# Nanobody Mutations at the Surface of an S24 Family Peptidase

## Target and starting design

The target was an S24 family peptidase from *Glutamicibacter* sp., and the sequence studied may be a single domain of it. The S24 family includes LexA, the repressor that cleaves itself during the bacterial SOS response. The binder was a nanobody, a single antibody domain that contacts its target mainly through three loops, CDR1, CDR2 and CDR3.

Target sequence: LIVDRSIQPRDGHVVIAVIDGEMTVKRLSTSPTGVVLKAENPDYPDLHVAELSDFRVWGVATTCLHHLN

Starting nanobody sequence: QVQLVESGGGLVQPGGSLRLSCAASGSISSLNIRGWYRQAPGKQRELVAHINSNGGTYYADSVKGRFTISRDNAKNTVYLQMNSLKPEDTAVYYCNERGFRYDSSSRSWDWGKPSWGQGTQVTVSS

Predicted starting complex, target first:
């Protein structure tokens, strides 16, 4: 995963999110009521940004390295 | 910083219409949520409508079918068309904006607090 820290986060970007001090990879998605962070695993619930106490984007993913094994 | 200026409020009779405008200036991120809220005297500020940067909309149940939010990206302006106005719509109407802002101290993009306008009074009375 190659990350560009100079890109402003936009709808649909995969980002390195910082939530309560912990880094995690999420996709930004827009709903009419706010911003949602989506996990790749559908078993995990969407996180609604309005409900988070501390949310920042550290960087935007620009390249995904395929798993070779 | 984003600065927001509301206009278009006033006194109108029940059943009448008003169109509110919210002009934004400053550094507006491409991913943003623009909204209208209202606050009547002695009551909590309540959501009226949101519009996202992709054009998706949301309305409070109390205004569905009567109010329409829209945006003109070329003018950085959001509108609230208010039809079939009722006395209970009387309030100060505020627009807001929320988006990412770069924070040099954390070296990250902060989904910070909303920017708010100063409000425009809407009064619905005979």

Both chains were numbered sequentially from the first residue shown. The site on the target combined strand residues (L28 to S31, G34, V35 and F55 to W58) with loop residues (R5, I7 to D11, P32, T33, E51, S53 and D54). It therefore offered nonpolar patches beside charged and polar groups.

In the starting model, the binder's CDR1 lay near the target's Q8, R10, D11 and G34, and its CDR2 near S31, P32, T33 and D11. CDR3 placed F100, W109 and W111 against largely nonpolar target residues. Structures and binding changes alike were computed, and neither was checked by experiment.

Each design below was built from the best design so far and compared with it.

## 1. R107Q

The mutation R107Q, in CDR3, was predicted to be neutral, and the best design so far was kept. R107 had met the target's R5 through a hydrogen bond from the binder's own backbone, and Q107 kept that bond. Because the side chain did not make this contact, its replacement probably mattered little.

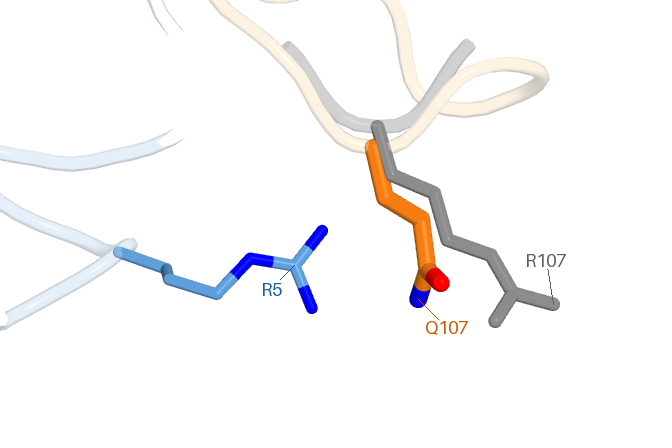
Close-up of R107Q near the target's R5, with the old side chain in gray, the new one in orange and the target in blue. The close-ups each come from a single predicted structure, whose polar contacts are dashed; the text follows the consensus of the predictions, so the two can differ.

## 2. Y58F

Y58F, in CDR2, was also predicted to be neutral, so Y58 was retained. The tyrosine had rested against the target's P32 and T33, and phenylalanine did the same. The two side chains differ only by a hydroxyl, which apparently contributed little here.

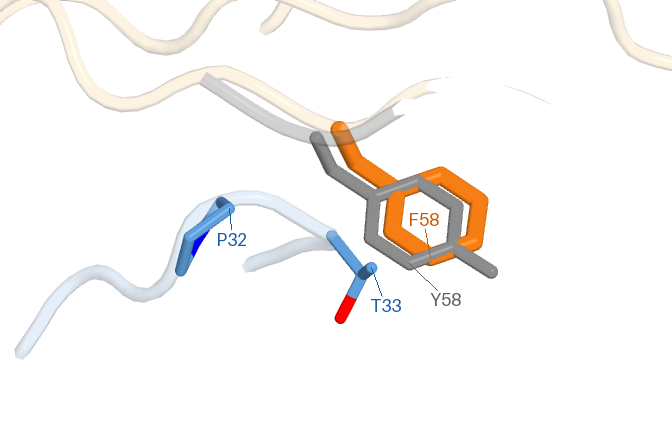
Close-up of Y58F beside the target's P32 and T33.

## 3. L31W and N52T

This design joined L31W in CDR1 to N52T in CDR2. Together they were expected to leave affinity about unchanged, and neither was carried forward. L31 had touched the target's R10 and D11; W31 kept both and reached T30 and V35. N52 had used its side chain to hydrogen-bond to the backbone of S31, whereas T52 only packed against T30. Nearby, the binder's S30 lost its contacts with Q8 and R10, while S29 gained a hydrogen bond to Q8. Gains from the larger tryptophan may have offset losses elsewhere, but the pair cannot be separated.

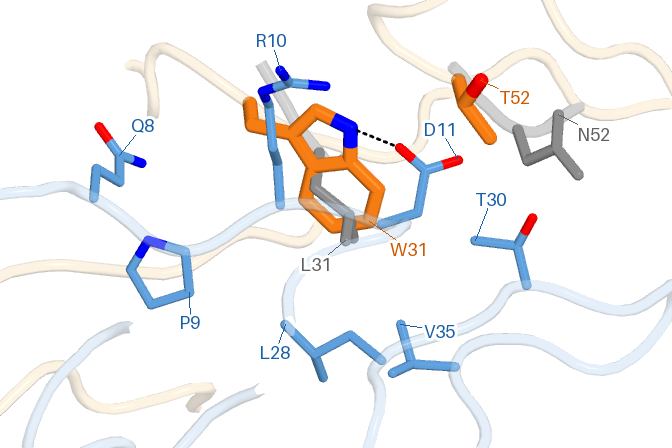
Close-up of L31W and N52T, with the target's Q8, P9, R10, D11, L28, T30 and V35.

## 4. S30R

S30R, in CDR1, was predicted to be neutral, and S30 stayed. The backbone hydrogen bond to the target's Q8 survived, as did packing against R10. The new arginine brought a positive charge close to R10, also positive. Any repulsion was presumably small or balanced by the retained contacts.

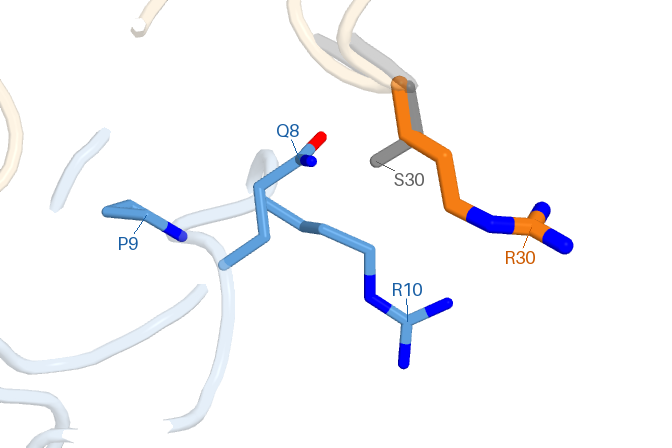
Close-up of S30R near the target's Q8, P9 and R10.

## 5. S30R and W109Y

Here S30R was combined with W109Y in CDR3. The design was a far poorer predicted binder, and both mutations were dropped. W109 had packed against the target's I7, Q8 and P9, hydrogen-bonded through its side chain to the backbone of I7, and paired backbone to backbone with V57. The mutant model gave no dependable contacts to compare. Since S30R alone was neutral, the large loss points to W109Y, perhaps because tyrosine is smaller than tryptophan and fills this surface less well.

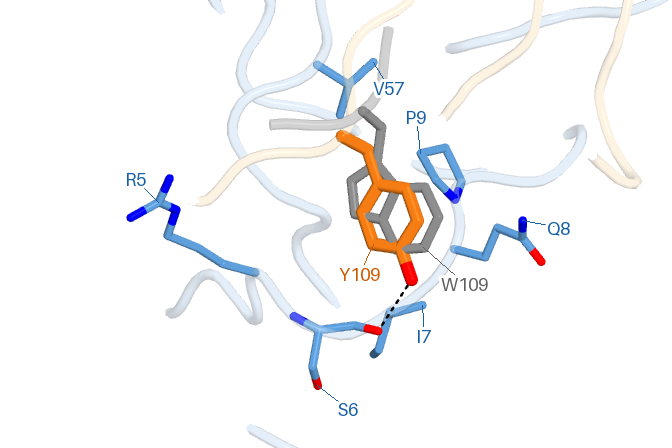
Close-up of W109Y, with the target's R5, S6, I7, Q8, P9 and V57.

## 6. Y58E

With Y58E, in CDR2, predicted binding was essentially unchanged, and Y58 remained in the best design so far. The glutamate still lay against the target's P32 and T33, although the binder's S30 lost its packing on R10. This edge of the interface seemed to accept a negative charge as readily as an aromatic ring.

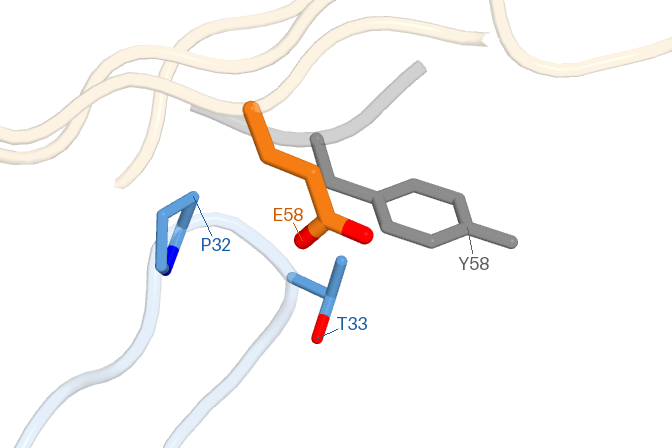
Close-up of Y58E beside the target's P32 and T33.

## 7. D110V and W111L

Two neighboring CDR3 residues changed together, D110V and W111L. The pair was predicted to impair binding severely, and the best design so far was not altered. D110 had made only marginal contact with the target's F55 and R56, while W111 had packed against V35, V49 and F55. No trustworthy interface was modelled for the mutants. Loss of tryptophan's broad ring system is a plausible cause, but removal of the negative charge near R56 could also have contributed.

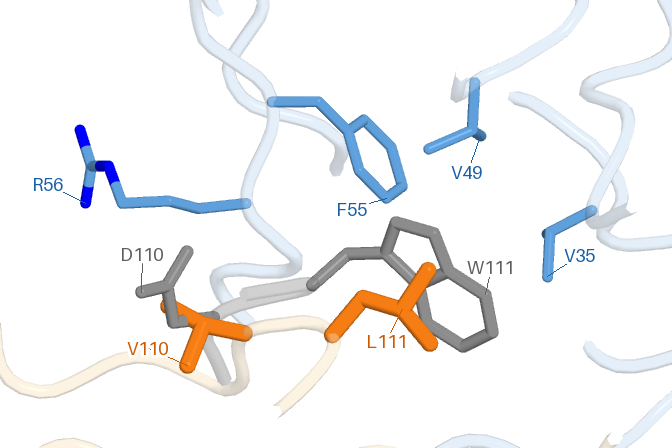
Close-up of D110V and W111L, with the target's V35, V49, F55 and R56.

## 8. S29N

S29N, in CDR1, was predicted to be deleterious, and S29 was kept. Both the serine and the asparagine only grazed the target's Q8, and the binder's W109 even gained packing against V57. The modelled contacts therefore do not explain the poorer prediction.

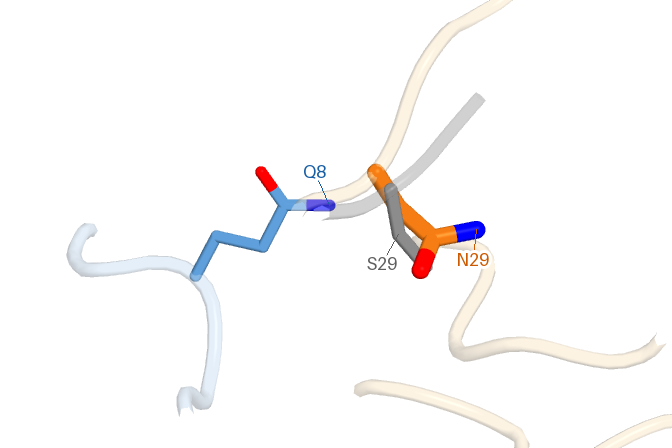
Close-up of S29N near the target's Q8.

## 9. R107K and W111I

This design paired R107K with W111I, both in CDR3. It was expected to reduce affinity, and neither mutation was adopted. R107 had contributed its backbone hydrogen bond to the target's R5, and W111 its packing on V35, V49 and F55. The mutant contacts could not be modelled reliably. Isoleucine is nonpolar but smaller than tryptophan and lacks its rings, which may have weakened the packing; a share from R107K cannot be excluded.

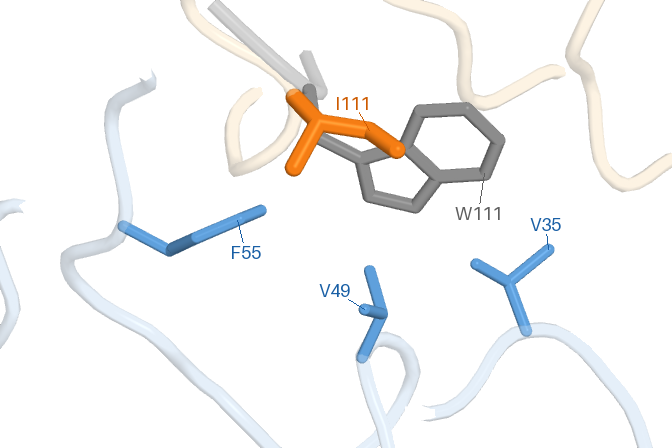
Close-up of W111I, with the target's V35, V49 and F55.

## 10. N52Y and S106Y

N52Y in CDR2 and S106Y in CDR3 were introduced together. The outcome was predicted to be neutral, and the best design so far kept N52 and S106. In place of N52's side-chain hydrogen bond to the backbone of S31, Y52 formed one to the backbone of P32 and packed against T30, P32 and G34. S106 had lain at the margin of R5 and R56, and Y106 packed against R56. The new contacts may simply have replaced what was lost.

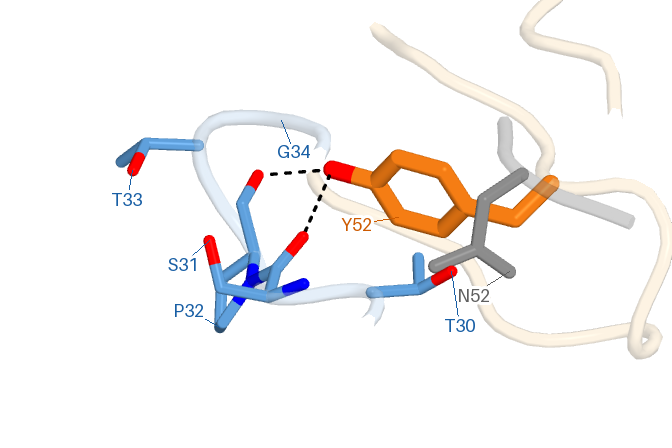
Close-up of N52Y, with the target's T30, S31, P32, T33 and G34.

## 11. Y58H

Y58H, in CDR2, brought no meaningful change in predicted affinity, so Y58 was again retained. Histidine kept the packing on the target's T33 but not on P32, while the binder's L31 gained contact with L28. The smaller ring evidently sufficed at this tolerant position.

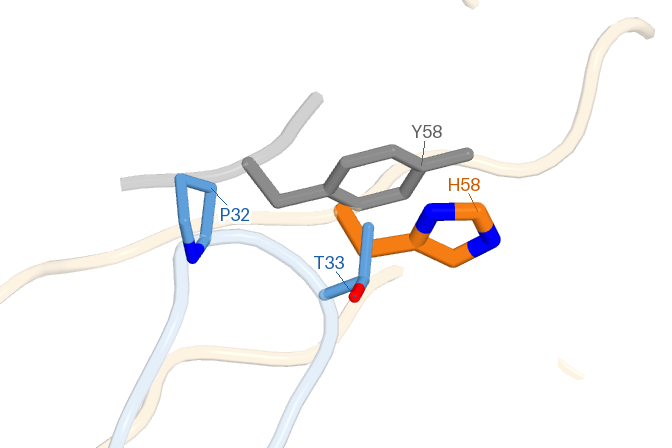
Close-up of Y58H beside the target's P32 and T33.

## 12. I33S and W111E

I33S in CDR1 was tested alongside W111E in CDR3. The combination was a poorer predicted binder, and both mutations were discarded. I33 had packed against the target's G34, and W111 against V35, V49 and F55. Contacts in the mutant were too uncertain to interpret. Both changes replaced nonpolar side chains with polar or charged ones, a likely mismatch for these surfaces, though their separate effects remain unknown.

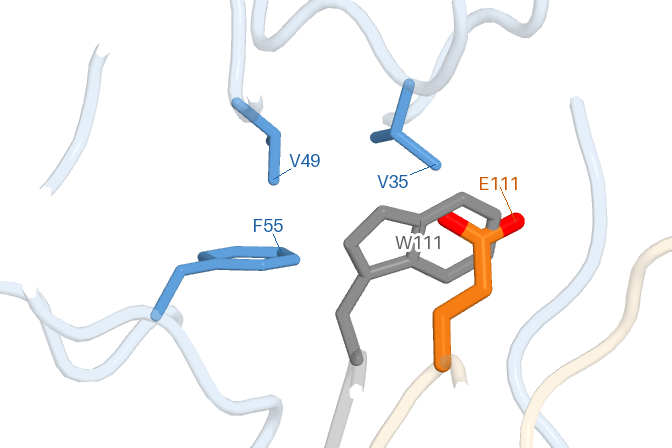
Close-up of W111E, with the target's V35, V49 and F55.

## 13. F100Y

F100Y, in CDR3, was predicted to impair binding strongly, and F100 was kept. The phenylalanine had been surrounded by the target's P9, L28, F55 and V57. No reliable arrangement was obtained for Y100. Its added hydroxyl is polar, and placing it among these nonpolar residues may have been costly.

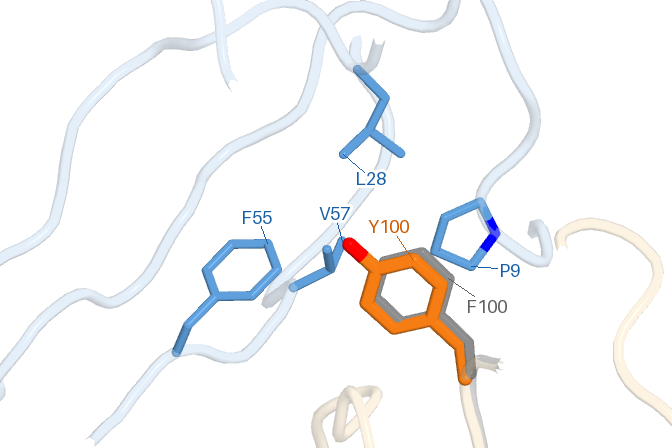
Close-up of F100Y, with the target's P9, L28, F55 and V57.

## 14. H50T and S108T

H50T in CDR2 was combined with S108T in CDR3. This design was predicted to improve binding, and both mutations were carried forward. H50 had packed against the target's T33; T50 instead used its side chain to hydrogen-bond to the backbone of P32. S108 had hydrogen-bonded to and packed against R56, whereas T108 packed against R56, V57 and W58. Threonine's extra methyl group may have helped at position 108, but the gain belongs to the pair as tested.

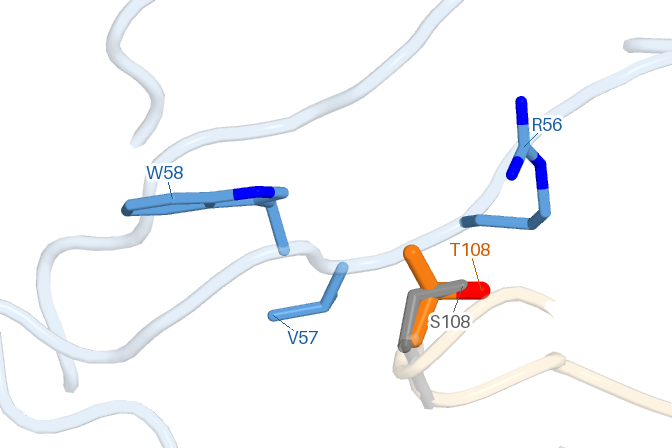
Close-up of S108T, with the target's R56, V57 and W58.

## 15. F100L

F100L, built on the design carrying T50 and T108, was expected to enhance affinity and became part of the best design so far. L100 packed against the target's P9 and V57, without the earlier contacts to L28 and F55. The binder's W111 gained a backbone-to-backbone hydrogen bond with F55, while S29 and S30 lost contacts with Q8 and R10. A smaller, wholly nonpolar side chain may have fitted this surface better.

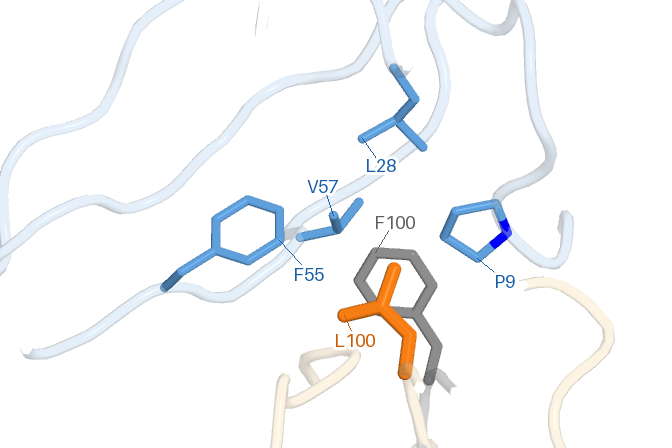
Close-up of F100L, with the target's P9, L28, F55 and V57.

## 16. L100S

L100S revisited the same CDR3 position and was predicted to be strongly deleterious, so L100 was kept. The leucine had packed against the target's P9 and V57; the serine's contacts could not be placed with confidence. Serine is both small and polar, and so poorly suited to replace that nonpolar packing.

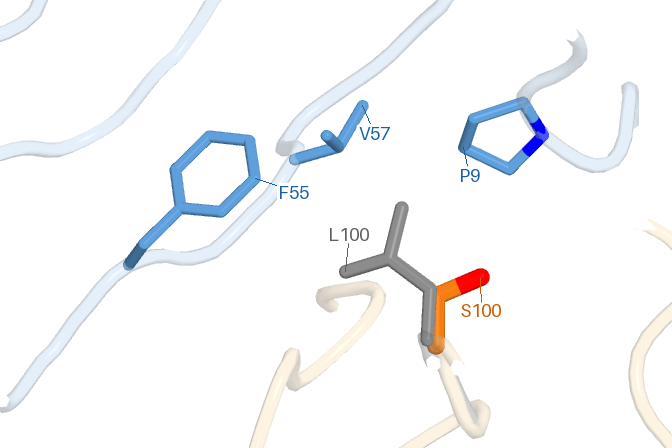
Close-up of L100S, with the target's P9, F55 and V57.

## 17. L31F

L31F, in CDR1, was a better predicted binder than the best design so far and was carried forward. L31 had touched the target's D11; F31 kept that contact and added L28, S29 and T30. Around it, the binder's I33 gained packing on T30 and T33, and N52 gained a hydrogen bond to T30, although W111 lost its contact with V49. The larger, aromatic side chain probably covered more of the strand.

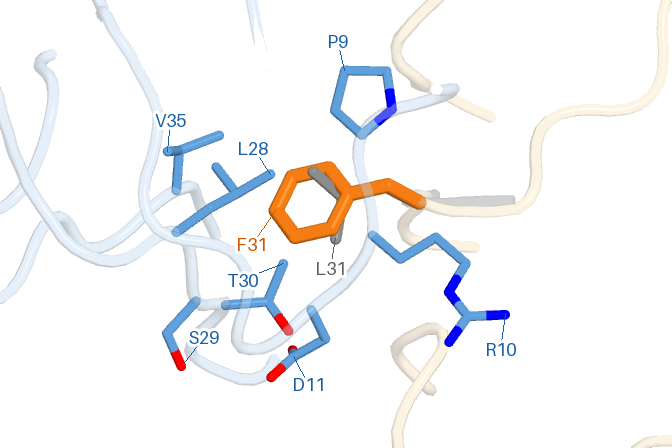
Close-up of L31F, with the target's P9, R10, D11, L28, S29, T30 and V35.

## The final design

The overall best design carried L31F, H50T, F100L and S108T. It was predicted to bind far better than the starting nanobody, with moderate confidence in its modelled interface.

Final nanobody sequence: QVQLVESGGGLVQPGGSLRLSCAASGSISSFNIRGWYRQAPGKQRELVATINSNGGTYYADSVKGRFTISRDNAKNTVYLQMNSLKPEDTAVYYCNERGLRYDSSSRTWDWGKPSWGQGTQVTVSS

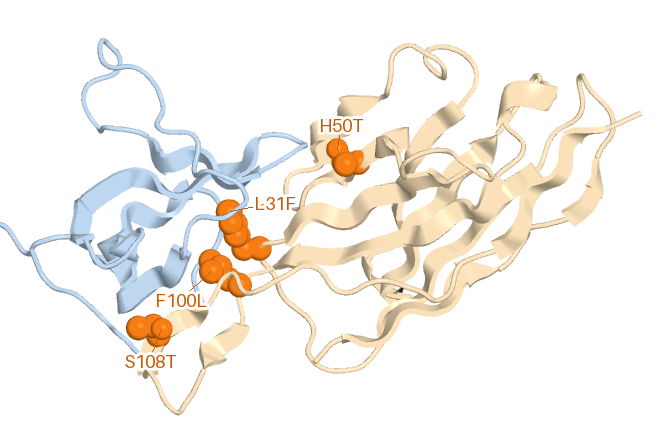
The whole final complex, with the target in pale blue, the binder in pale orange and the side chains that differ from the start as orange spheres.

## What this target wants from a binder

The predictions favor a nonpolar CDR3 core. Position 100 wants a compact, greasy side chain against the target's P9, F55 and V57: leucine surpassed phenylalanine, while tyrosine and serine were strongly disfavored. Tryptophan is best kept at 109, against I7, Q8, P9 and V57. It also seems preferable at 111, beside V35 and F55, although every replacement there was tested with a second mutation.

In CDR1, phenylalanine at 31 is favored along L28, S29 and T30. A nonpolar residue at 33 looks sensible, but I33S was never tested alone. S29N is best avoided, even though its contacts offer no reason.

Threonines at 50 and 108 are favored as a pair, near P32 and R56 respectively. The final model also placed the binder's D103 and D110 in salt bridges with R56, which suggests keeping negative charge there; neither was tested by itself.

Positions 58 and 30 appear tolerant, as does 107 toward glutamine, so they offer room for other needs. Position 52 also accepted changes, though only in company. Above all, the predictions advise against putting polar groups into the nonpolar surface around position 100.